Minibinder substitutions against the Gemmata abasic site processing protein

The starting design was a 63-residue minibinder modelled against the abasic site processing protein from Gemmata.

Target: MIPHWNTNPKHTGFVNARAETAPEKPAFRDPFRYRRCLVPATGFFEWRTAGKKKHPYFFRRKGGGGLTYAGIWDRWDGPAGPVETVAVLTVPANQLVKPLHERMAAILPEEHFAAWLDPKETRSANLLPLLAPYPAEQMEVWPVIPTAGTRGLVHDAIVPT

Starting design: MLYPAEIVRPYSPEREARVRAVAEKYRRPGFRAELSEDEKEFRLRIFDEDDDGYEIGSITLRR

The two are predicted to dock like this:
Amino acid sequence: MIPHWNTNPKHTGFVNARAETAPEKPAFRDPFRYRRCLVPATGFFEWRTAGKKKHPYFFRRKGGGGLTYAGIWDRWDGPAGPVETVAVLTVPANQLVKPLHERMAAILPEEHFAAWLDPKETRSANLLPLLAPYPAEQMEVWPVIPTAGTRGLVHDAIVPT
Amino acid sequence: MLYPAEIVRPYSPEREARVRAVAEKYRRPGFRAELSEDEKEFRLRIFDEDDDGYEIGSITLRR
């Protein structure tokens, strides 16, 4: 699923920000303290390289129901007008993702949503524990056949192999 | 690269203007923004210079 920030015409950029350093990096520090958000998705792709080919794999929550990434957002008033960006926080990959990539998005279980979005909480010591890598046993993965739009887009036409 | 940070969209002049605005935000210290273009695509790549130049995001506009 395309995160809903990408479908809003005012949101024009996405980056990854390592959770371990974001609270201290100048570009991410204030967004981490004051401008947290949720980024919903049905799942995500990662690629395994085998020779000259890349093989996509789709990861999702077991049983469906979607995944929610921990995000931070920013609004920058540039010379050509405002720029709104979202950073998805990343953490070390769990054992399911690790064979394909060393990092994964910080996925929040529903019981952590309120704490992540609490406007009164600004201390990283209380926020970082919410970003532990999502449990591999609550996720599933399968190889998929690439279709038009699989790069950077999520379509219902994803086909497991 | 982690999936939500790689954005692929159809090309339009309006989308190019927005991508160029994002590039300006990431020309601040600590980042590097690279714009490139060929007959098939217009692309922005963003790197974290405080992290060995690690690529943290990209936007590709396909013609």
């Amino acid at each position: 699923m395309i995160p809903h920030w990408n479908t809003n015409p005012k949101h024009t950029g996405f980056v990854n920000a390592r959770a371990e350093t974001a609270p201290e990096k100048p570009a991410f520090r204030d967004p981490f303290r004051y401008r947290r958000c949720l980024v919903p998705a049905t799942g995500f792709f990662e690629w395994r390289t085998a020779g000259k080919k890349k093989h996509p794999y789709f990861f999702r929550r077991k049983g469906g129901g979607g995944l929610t990434y921990a995000g931070i957002w920013d609004r920058w008033d540039g010379p050509a007008g405002p720029v709104e960006t979202v950073a998805v926080l990343t953490v070390p990959a769990n054992q399911l993702v690790k064979p394909l990539h060393e990092r994964m998005a910080a996925i929040l279980p529903e019981e952590h949503f309120a704490a992540w979005l609490d406007p009164k909480e600004t201390r990283s010591a209380n926020l970082l524990p919410l970003l532990a890598p999502y449990p591999a046993e609550q996720m599933e993965v399968w190889p998929v056949i690439p279709t038009a739009g699989t790069r950077g887009l999520v379509h219902d036409a994803i086909v497991p192999t | 690269m982690l999936y939500p940070a790689e954005i692929v969209r159809p090309y339009s002049p309006e989308r190019e203007a927005r991508v160029r605005a994002v590039a300006e935000k990431y020309r601040r210290p600590g980042f590097r923004a690279e714009l490139s273009e060929d007959e098939k695509e217009f692309r922005l790549r963003i790197f974290d210079e405080d992290d060995d130049g690690y690529e943290i995001g990209s936007i590709t506009l396909r013609r």

The binder lay across the target strand carrying Gly13 to Asn16. Its Ala5, Tyr26, Ile46 and Ile56 gathered around target Val15, and Ile56 paired backbone to backbone with target Asn16. The binder's first helix rested against target Thr12, Asp74 and Trp76, while its loop residues Asp48 and Asp50 formed salt bridges with target Lys25.

All structures and binding outcomes here were computed, and none was measured at the bench. Each mutant was made from, and compared with, the best design so far, called the template. Residues belong to the binder unless marked as the target's.

Mutant 1. Val22 to Ala with Asp48 to Leu left a much weaker predicted binder. Helix residue Val22 had packed against target Thr12 and Gly13, and Asp48 had paired with target Lys25. The mutant could not be placed reliably. Alanine offers less packing surface and leucine cannot form a salt bridge, so either substitution could have been responsible.

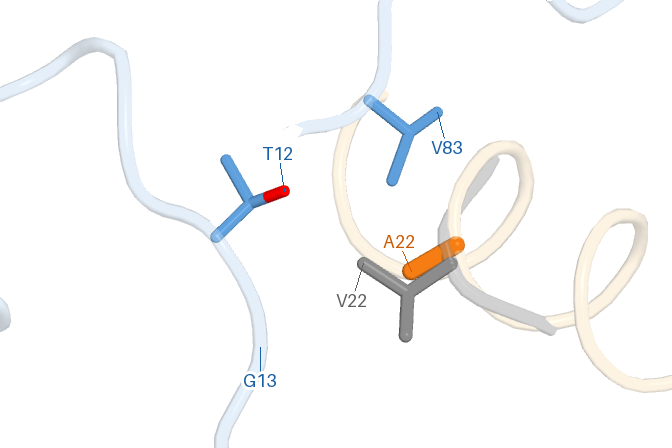
Val22 to Ala, overlaid on the template's pose, with the old side chain gray, the new one orange, and target Thr12, Gly13 and Val83 blue. Here and below, any dashes link polar atoms that lie close in one sampled model; a bond that most other predictions lack is treated as absent in the text.

Mutant 2. With Asp48 to Ser in place, the binder was predicted to underperform the template. Serine still reached target Lys25, but through a hydrogen bond instead of a salt bridge. This suggested that the lysine was better served by a negative charge than by a neutral polar group.

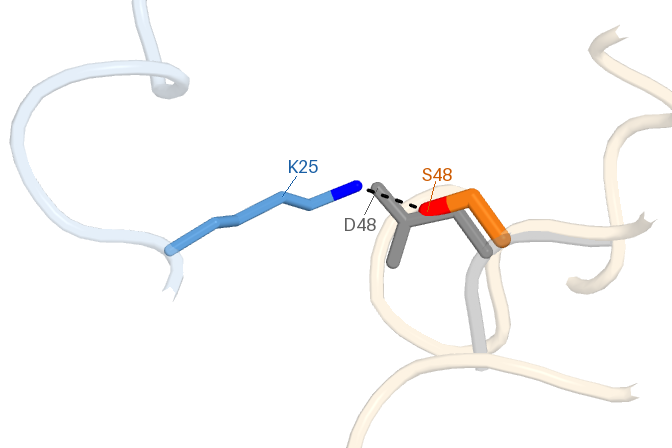
Asp48 to Ser beside target Lys25.

Mutant 3. Phe31 to Tyr with Ile56 to Val sharply reduced predicted binding. Loop residue Phe31 had rested on target Ala27 and Phe28, and strand residue Ile56 on target Val15. No dependable pose emerged. A hydroxyl added at a nonpolar patch or a shorter side chain over the valine might have hurt, but the effects were not separated.

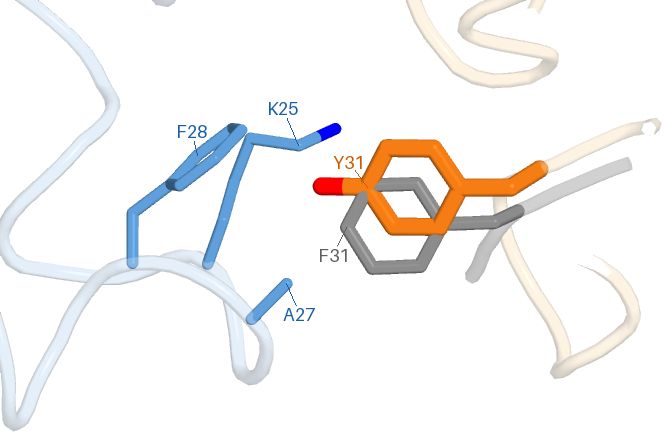
Phe31 to Tyr near target Lys25, Ala27 and Phe28.

Mutant 4. Tyr26 to Asn made the binder far weaker in the prediction. The tyrosine had extended from the helix to pack on target Val15, and the mutant's position on the target was uncertain. Short, polar asparagine was probably a poor replacement for a large ring in this hydrophobic cluster.

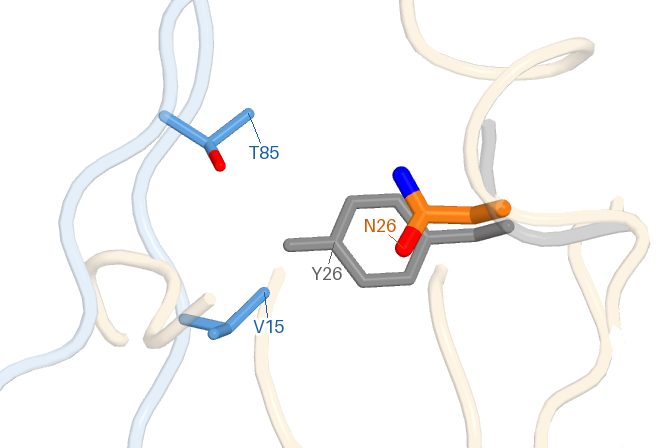
Tyr26 to Asn, overlaid on the template's pose, near target Val15 and Thr85.

Mutant 5. With Phe31 to Leu, the binder was predicted to outperform the template. Leucine only grazed target Lys25, Ala27 and Phe28, but the binder's Lys25 and Tyr26 gained packing against target Thr85. The smaller side chain may have let the helix settle more closely. This mutant became the template.

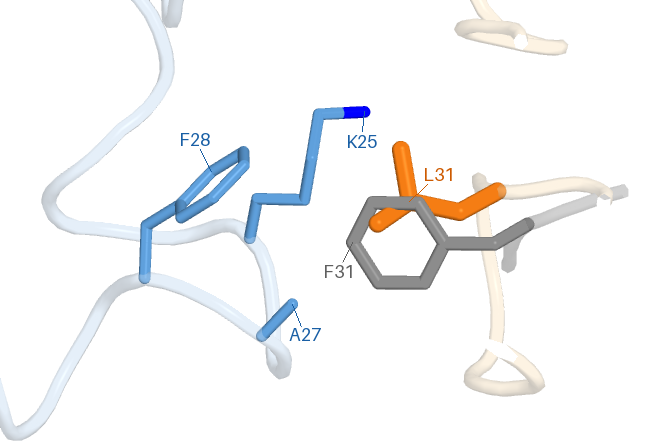
Phe31 to Leu near target Lys25, Ala27 and Phe28.

Mutant 6. Ile7 to Leu with Lys25 to Arg enhanced predicted binding. In the first strand, position 7 moved from target Gly13 and Phe14 to target Thr12. Arginine kept the salt bridge to target Asp74 and the packing on target Trp76, though it lost target Thr85 and approached the like-charged target Arg35. Arg9 gained a hydrogen bond to the backbone of target Asn6, and Val22 reached target Trp76 and Thr85. Neither substitution could be credited alone, and both were carried forward.

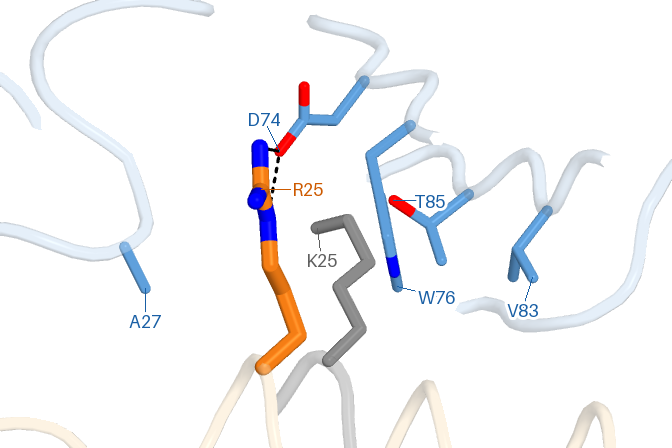
Lys25 to Arg near target Asp74, Trp76, Val83 and Thr85.

Mutant 7. Tyr3 to Trp with Asp48 to Leu left a far weaker predicted binder. Tyr3, in the N-terminal loop, had packed on target Trp47, and Asp48 had paired with target Lys25. The mutant had no trustworthy pose. The lost charge was a likely contributor, given mutant 2, although the bulkier ring could also have interfered.

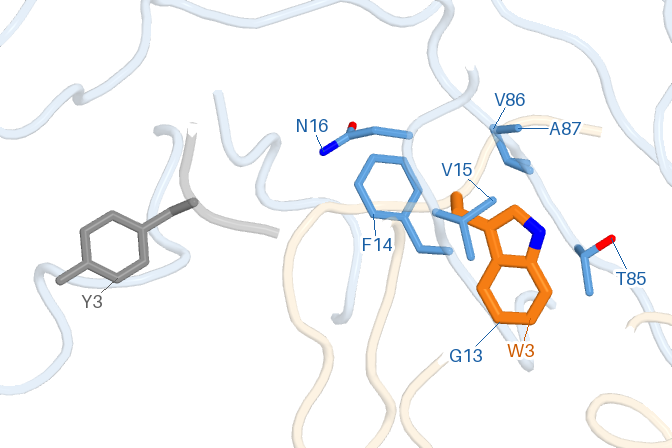
Tyr3 to Trp, overlaid on the template's pose, near target Gly13 to Asn16 and Thr85 to Ala87.

Mutant 8. Carrying Arg25 to Met and Leu31 to Tyr, the binder fell far below the template in the prediction. Methionine packed on target Asp74, Trp76 and Thr85 but gave up the salt bridge. Tyrosine touched target Ala27 as well as Phe28. The binder shifted, and Arg28 and Pro29 lost target Pro26. Tyr31 had also been present in mutant 3, which cast suspicion on it without isolating it.

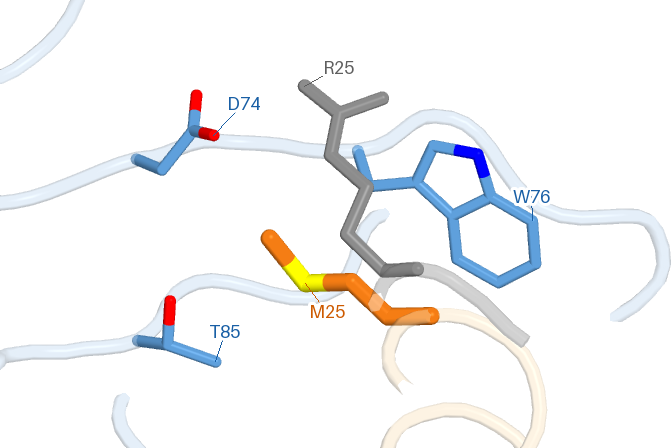
Arg25 to Met near target Asp74, Trp76 and Thr85.

Mutant 9. Leu2 to Pro with Pro29 to Gly enhanced predicted binding. Leu2 had only skimmed target Asn16 and Glu46, whereas proline packed on target Arg103. At the end of the helix, Gly29 traded packing on target Pro26 for a backbone hydrogen bond with target Ala27, and Leu31 gained packing on that alanine. Glycine's flexibility and backbone NH, both lacking in proline, may have allowed the bond. The pair entered the template together.

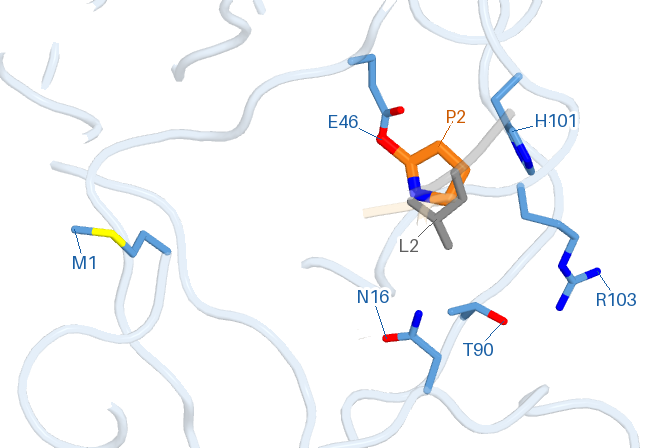
Leu2 to Pro near target Asn16, Glu46, His101 and Arg103.

Mutant 10. Gly29 to Ile left a weaker predicted binder. Isoleucine packed on target Ala27, but the backbone hydrogen bond disappeared, as did hydrogen bonds from Arg9 and Arg18. New packing along the helix did not compensate. A branched side chain probably hindered the close backbone approach that glycine allowed.

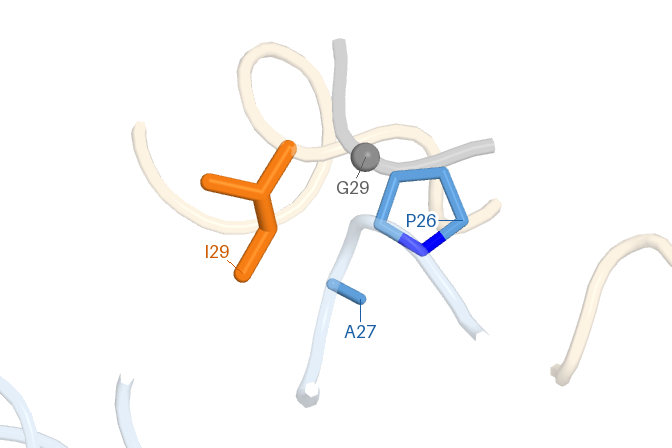
Gly29 to Ile beside target Pro26 and Ala27.

Mutant 11. With Glu6 to Pro and Arg9 to Gln, the binder roughly matched the template's predicted binding. The first strand lost Glu6's salt bridge to target Arg151 and Arg9's hydrogen bonds to the backbone of target Asn6, Asn8 and His11. The binder shifted, bringing Pro4 onto target Phe14 and Ile59 onto target Thr12. These polar contacts appeared replaceable, and the template was retained.

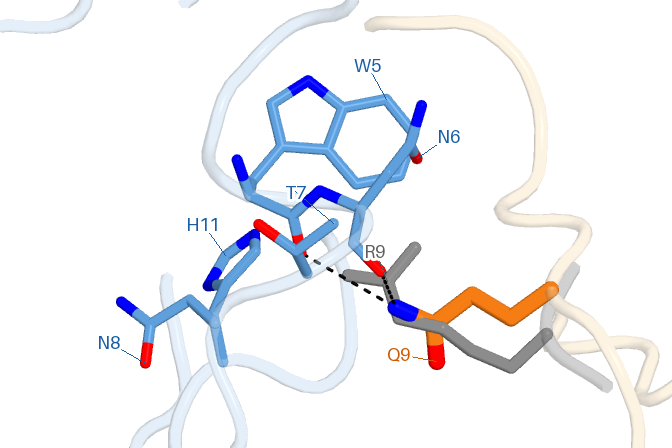
Arg9 to Gln near target Trp5, Asn6, Thr7, Asn8 and His11.

Mutant 12. Met1 to Glu with Arg28 to Ala did little to predicted binding. The terminal residue went from brushing target Glu46 to brushing target His101, and helix position 28 had no lasting contact in either form. Both seemed peripheral. Tyr3 gained a hydrogen bond to target Lys54, but the template stood.

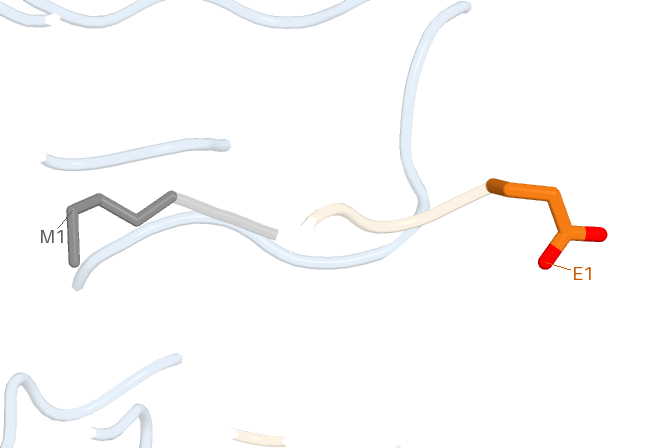
Met1 to Glu, with the old binder overlaid on the new pose and no target residue close enough to draw.

Mutant 13. Arg9 to Ala with Ile46 to Val left an about equally good predicted binder, and neither was kept. Alanine dropped the arginine's hydrogen bonds to the target backbone, while valine, in the third strand, still packed on target Val15. As in mutant 11, Arg9 looked dispensable, perhaps because water readily replaces exposed hydrogen bonds.

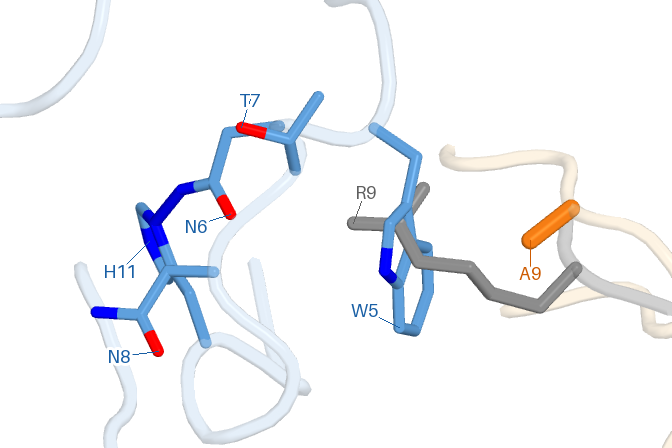
Arg9 to Ala near target Trp5, Asn6, Thr7, Asn8 and His11.

Mutant 14. With Ala5 to Ile and Asp48 to Met, the binder was predicted to underperform the template badly. Ala5 had sat against target Phe14 and Val15, and the mutant could not be positioned with confidence. Isoleucine may have crowded that spot, but methionine also removed the charge facing target Lys25, so the cause remained open.

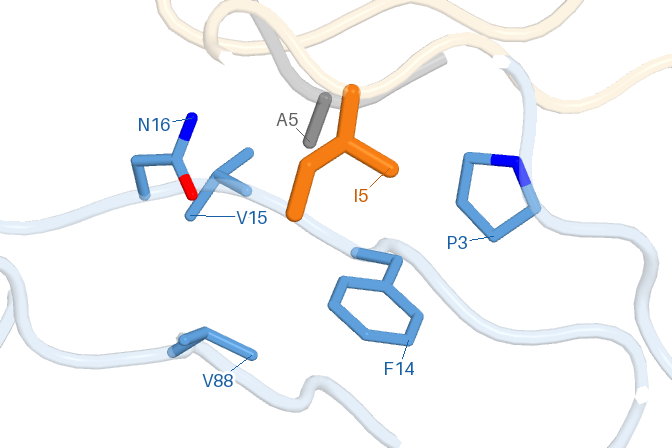
Ala5 to Ile near target Phe14, Val15, Asn16 and Val88.

Mutant 15. Tyr3 to Ile with Ala21 to Ser left predicted binding essentially unchanged. Isoleucine lost the ring's packing on target Trp47 and His101 but kept the backbone hydrogen bond to target Asn16. Serine, on the helix, turned a glancing contact with target Trp76 into a hydrogen bond. Gains and losses may have cancelled, and the template stayed.

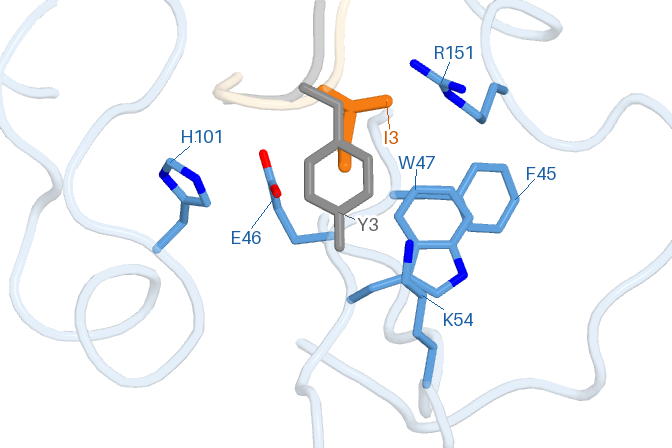
Tyr3 to Ile near target Trp47, Lys54 and His101.

Mutant 16. Pro2 to Met with Ala17 to Asp gave a binder predicted to be about as good. Methionine left target Arg103 for target His101, packing on it and hydrogen bonding to it through its own backbone. Asp17, on the helix, packed on target Ala80, which alanine had only grazed. These edge contacts brought no evident gain and were not adopted.

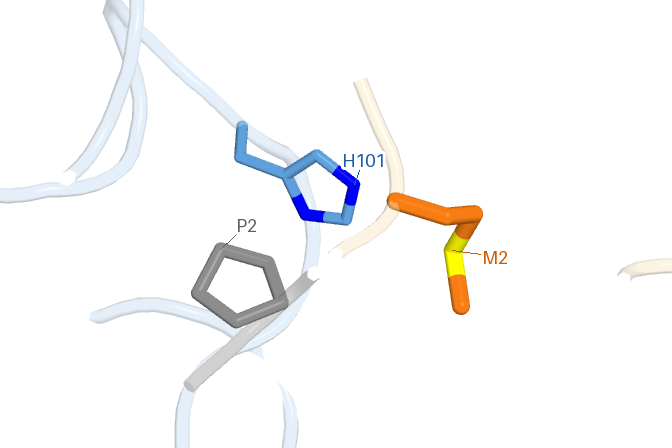
Pro2 to Met beside target His101, with the old binder overlaid on the new pose.

Mutant 17. With Pro2 to Gly and Arg25 to Tyr, the binder was predicted to match the template, which was kept. The pose shifted, and glycine exchanged packing on target Arg103 for a backbone hydrogen bond with target Phe45. Tyrosine hydrogen bonded to target Asp74 and packed on target Trp76, Val83 and Thr85. A neutral donor could apparently stand in for the salt bridge, something Met25 could not offer.

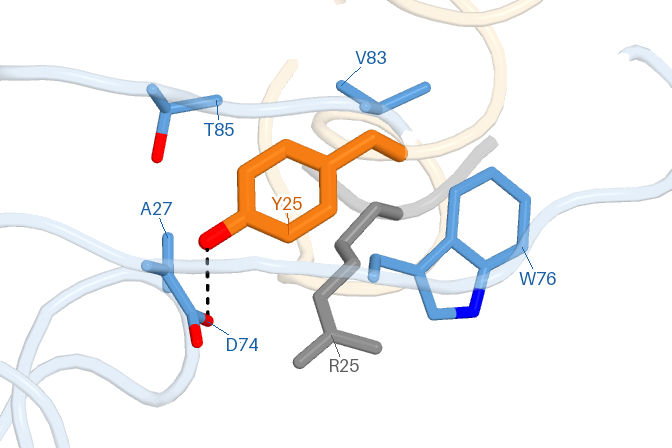
Arg25 to Tyr near target Asp74, Trp76, Val83 and Thr85.

Mutant 18. Pro2 to Thr with Ile56 to His made no real difference to predicted binding and was not retained. Threonine lost target Arg103 and only skimmed target Asn16 and Phe45. Histidine gave up target Val15 but packed on target Phe28, kept the backbone pairing with target Asn16 and added a hydrogen bond to its backbone. The new contacts may have offset the lost packing.

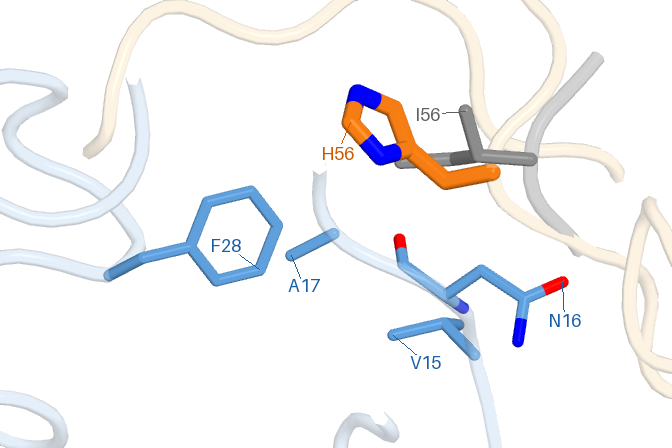
Ile56 to His near target Val15, Asn16, Ala17 and Phe28.

Mutant 19. Val22 to Ala with Ile56 to Leu left an equally good predicted binder, so the template stood. Alanine kept target Trp76 but lost target Thr12 and Thr85. Leucine preserved the contacts with target Val15 and Asn16 and also reached target Phe28. Tolerance of Ala22 here pointed toward Leu48 as the trouble in mutant 1, although the template and accompanying substitution differed.

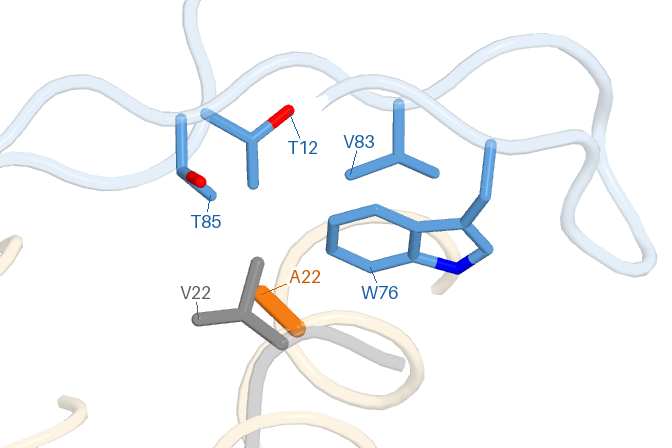
Val22 to Ala near target Thr12, Trp76, Val83 and Thr85.

The best design was mutant 9, carrying Leu2 to Pro, Ile7 to Leu, Lys25 to Arg, Pro29 to Gly and Phe31 to Leu. It was predicted to bind far better than the starting design, with a confidently modelled interface.

Final design: MPYPAELVRPYSPEREARVRAVAERYRRGGLRAELSEDEKEFRLRIFDEDDDGYEIGSITLRR

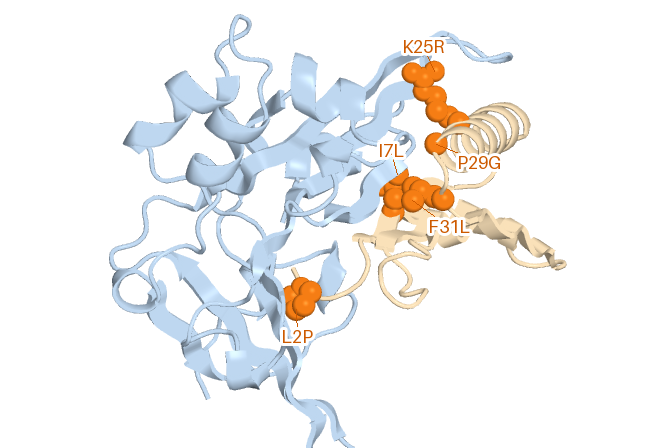
The final complex, with the target pale blue, the binder pale orange, and side chains that differ from the start as orange spheres.

The predictions favored a hydrophobic cluster around target Val15, built from Ala5, Tyr26 and an aliphatic residue at 46, with backbone pairing from position 56 to target Asn16. Opposite target Lys25 they favored Asp48, since every mutant lacking it fared worse. Position 25 suited a large hydrogen-bond donor, such as arginine or tyrosine, that could meet target Asp74 and pack on target Trp76. Near target Ala27 and Phe28, glycine at 29 and leucine at 31 did best. Positions 1, 2, 9 and 28 appeared permissive.

The predictions argued against a neutral residue at 48, a small polar one at 26 and a branched one at 29. Tyr31, Met25, Val56, Trp3 and Ile5 also warranted caution, although each appeared only alongside another substitution.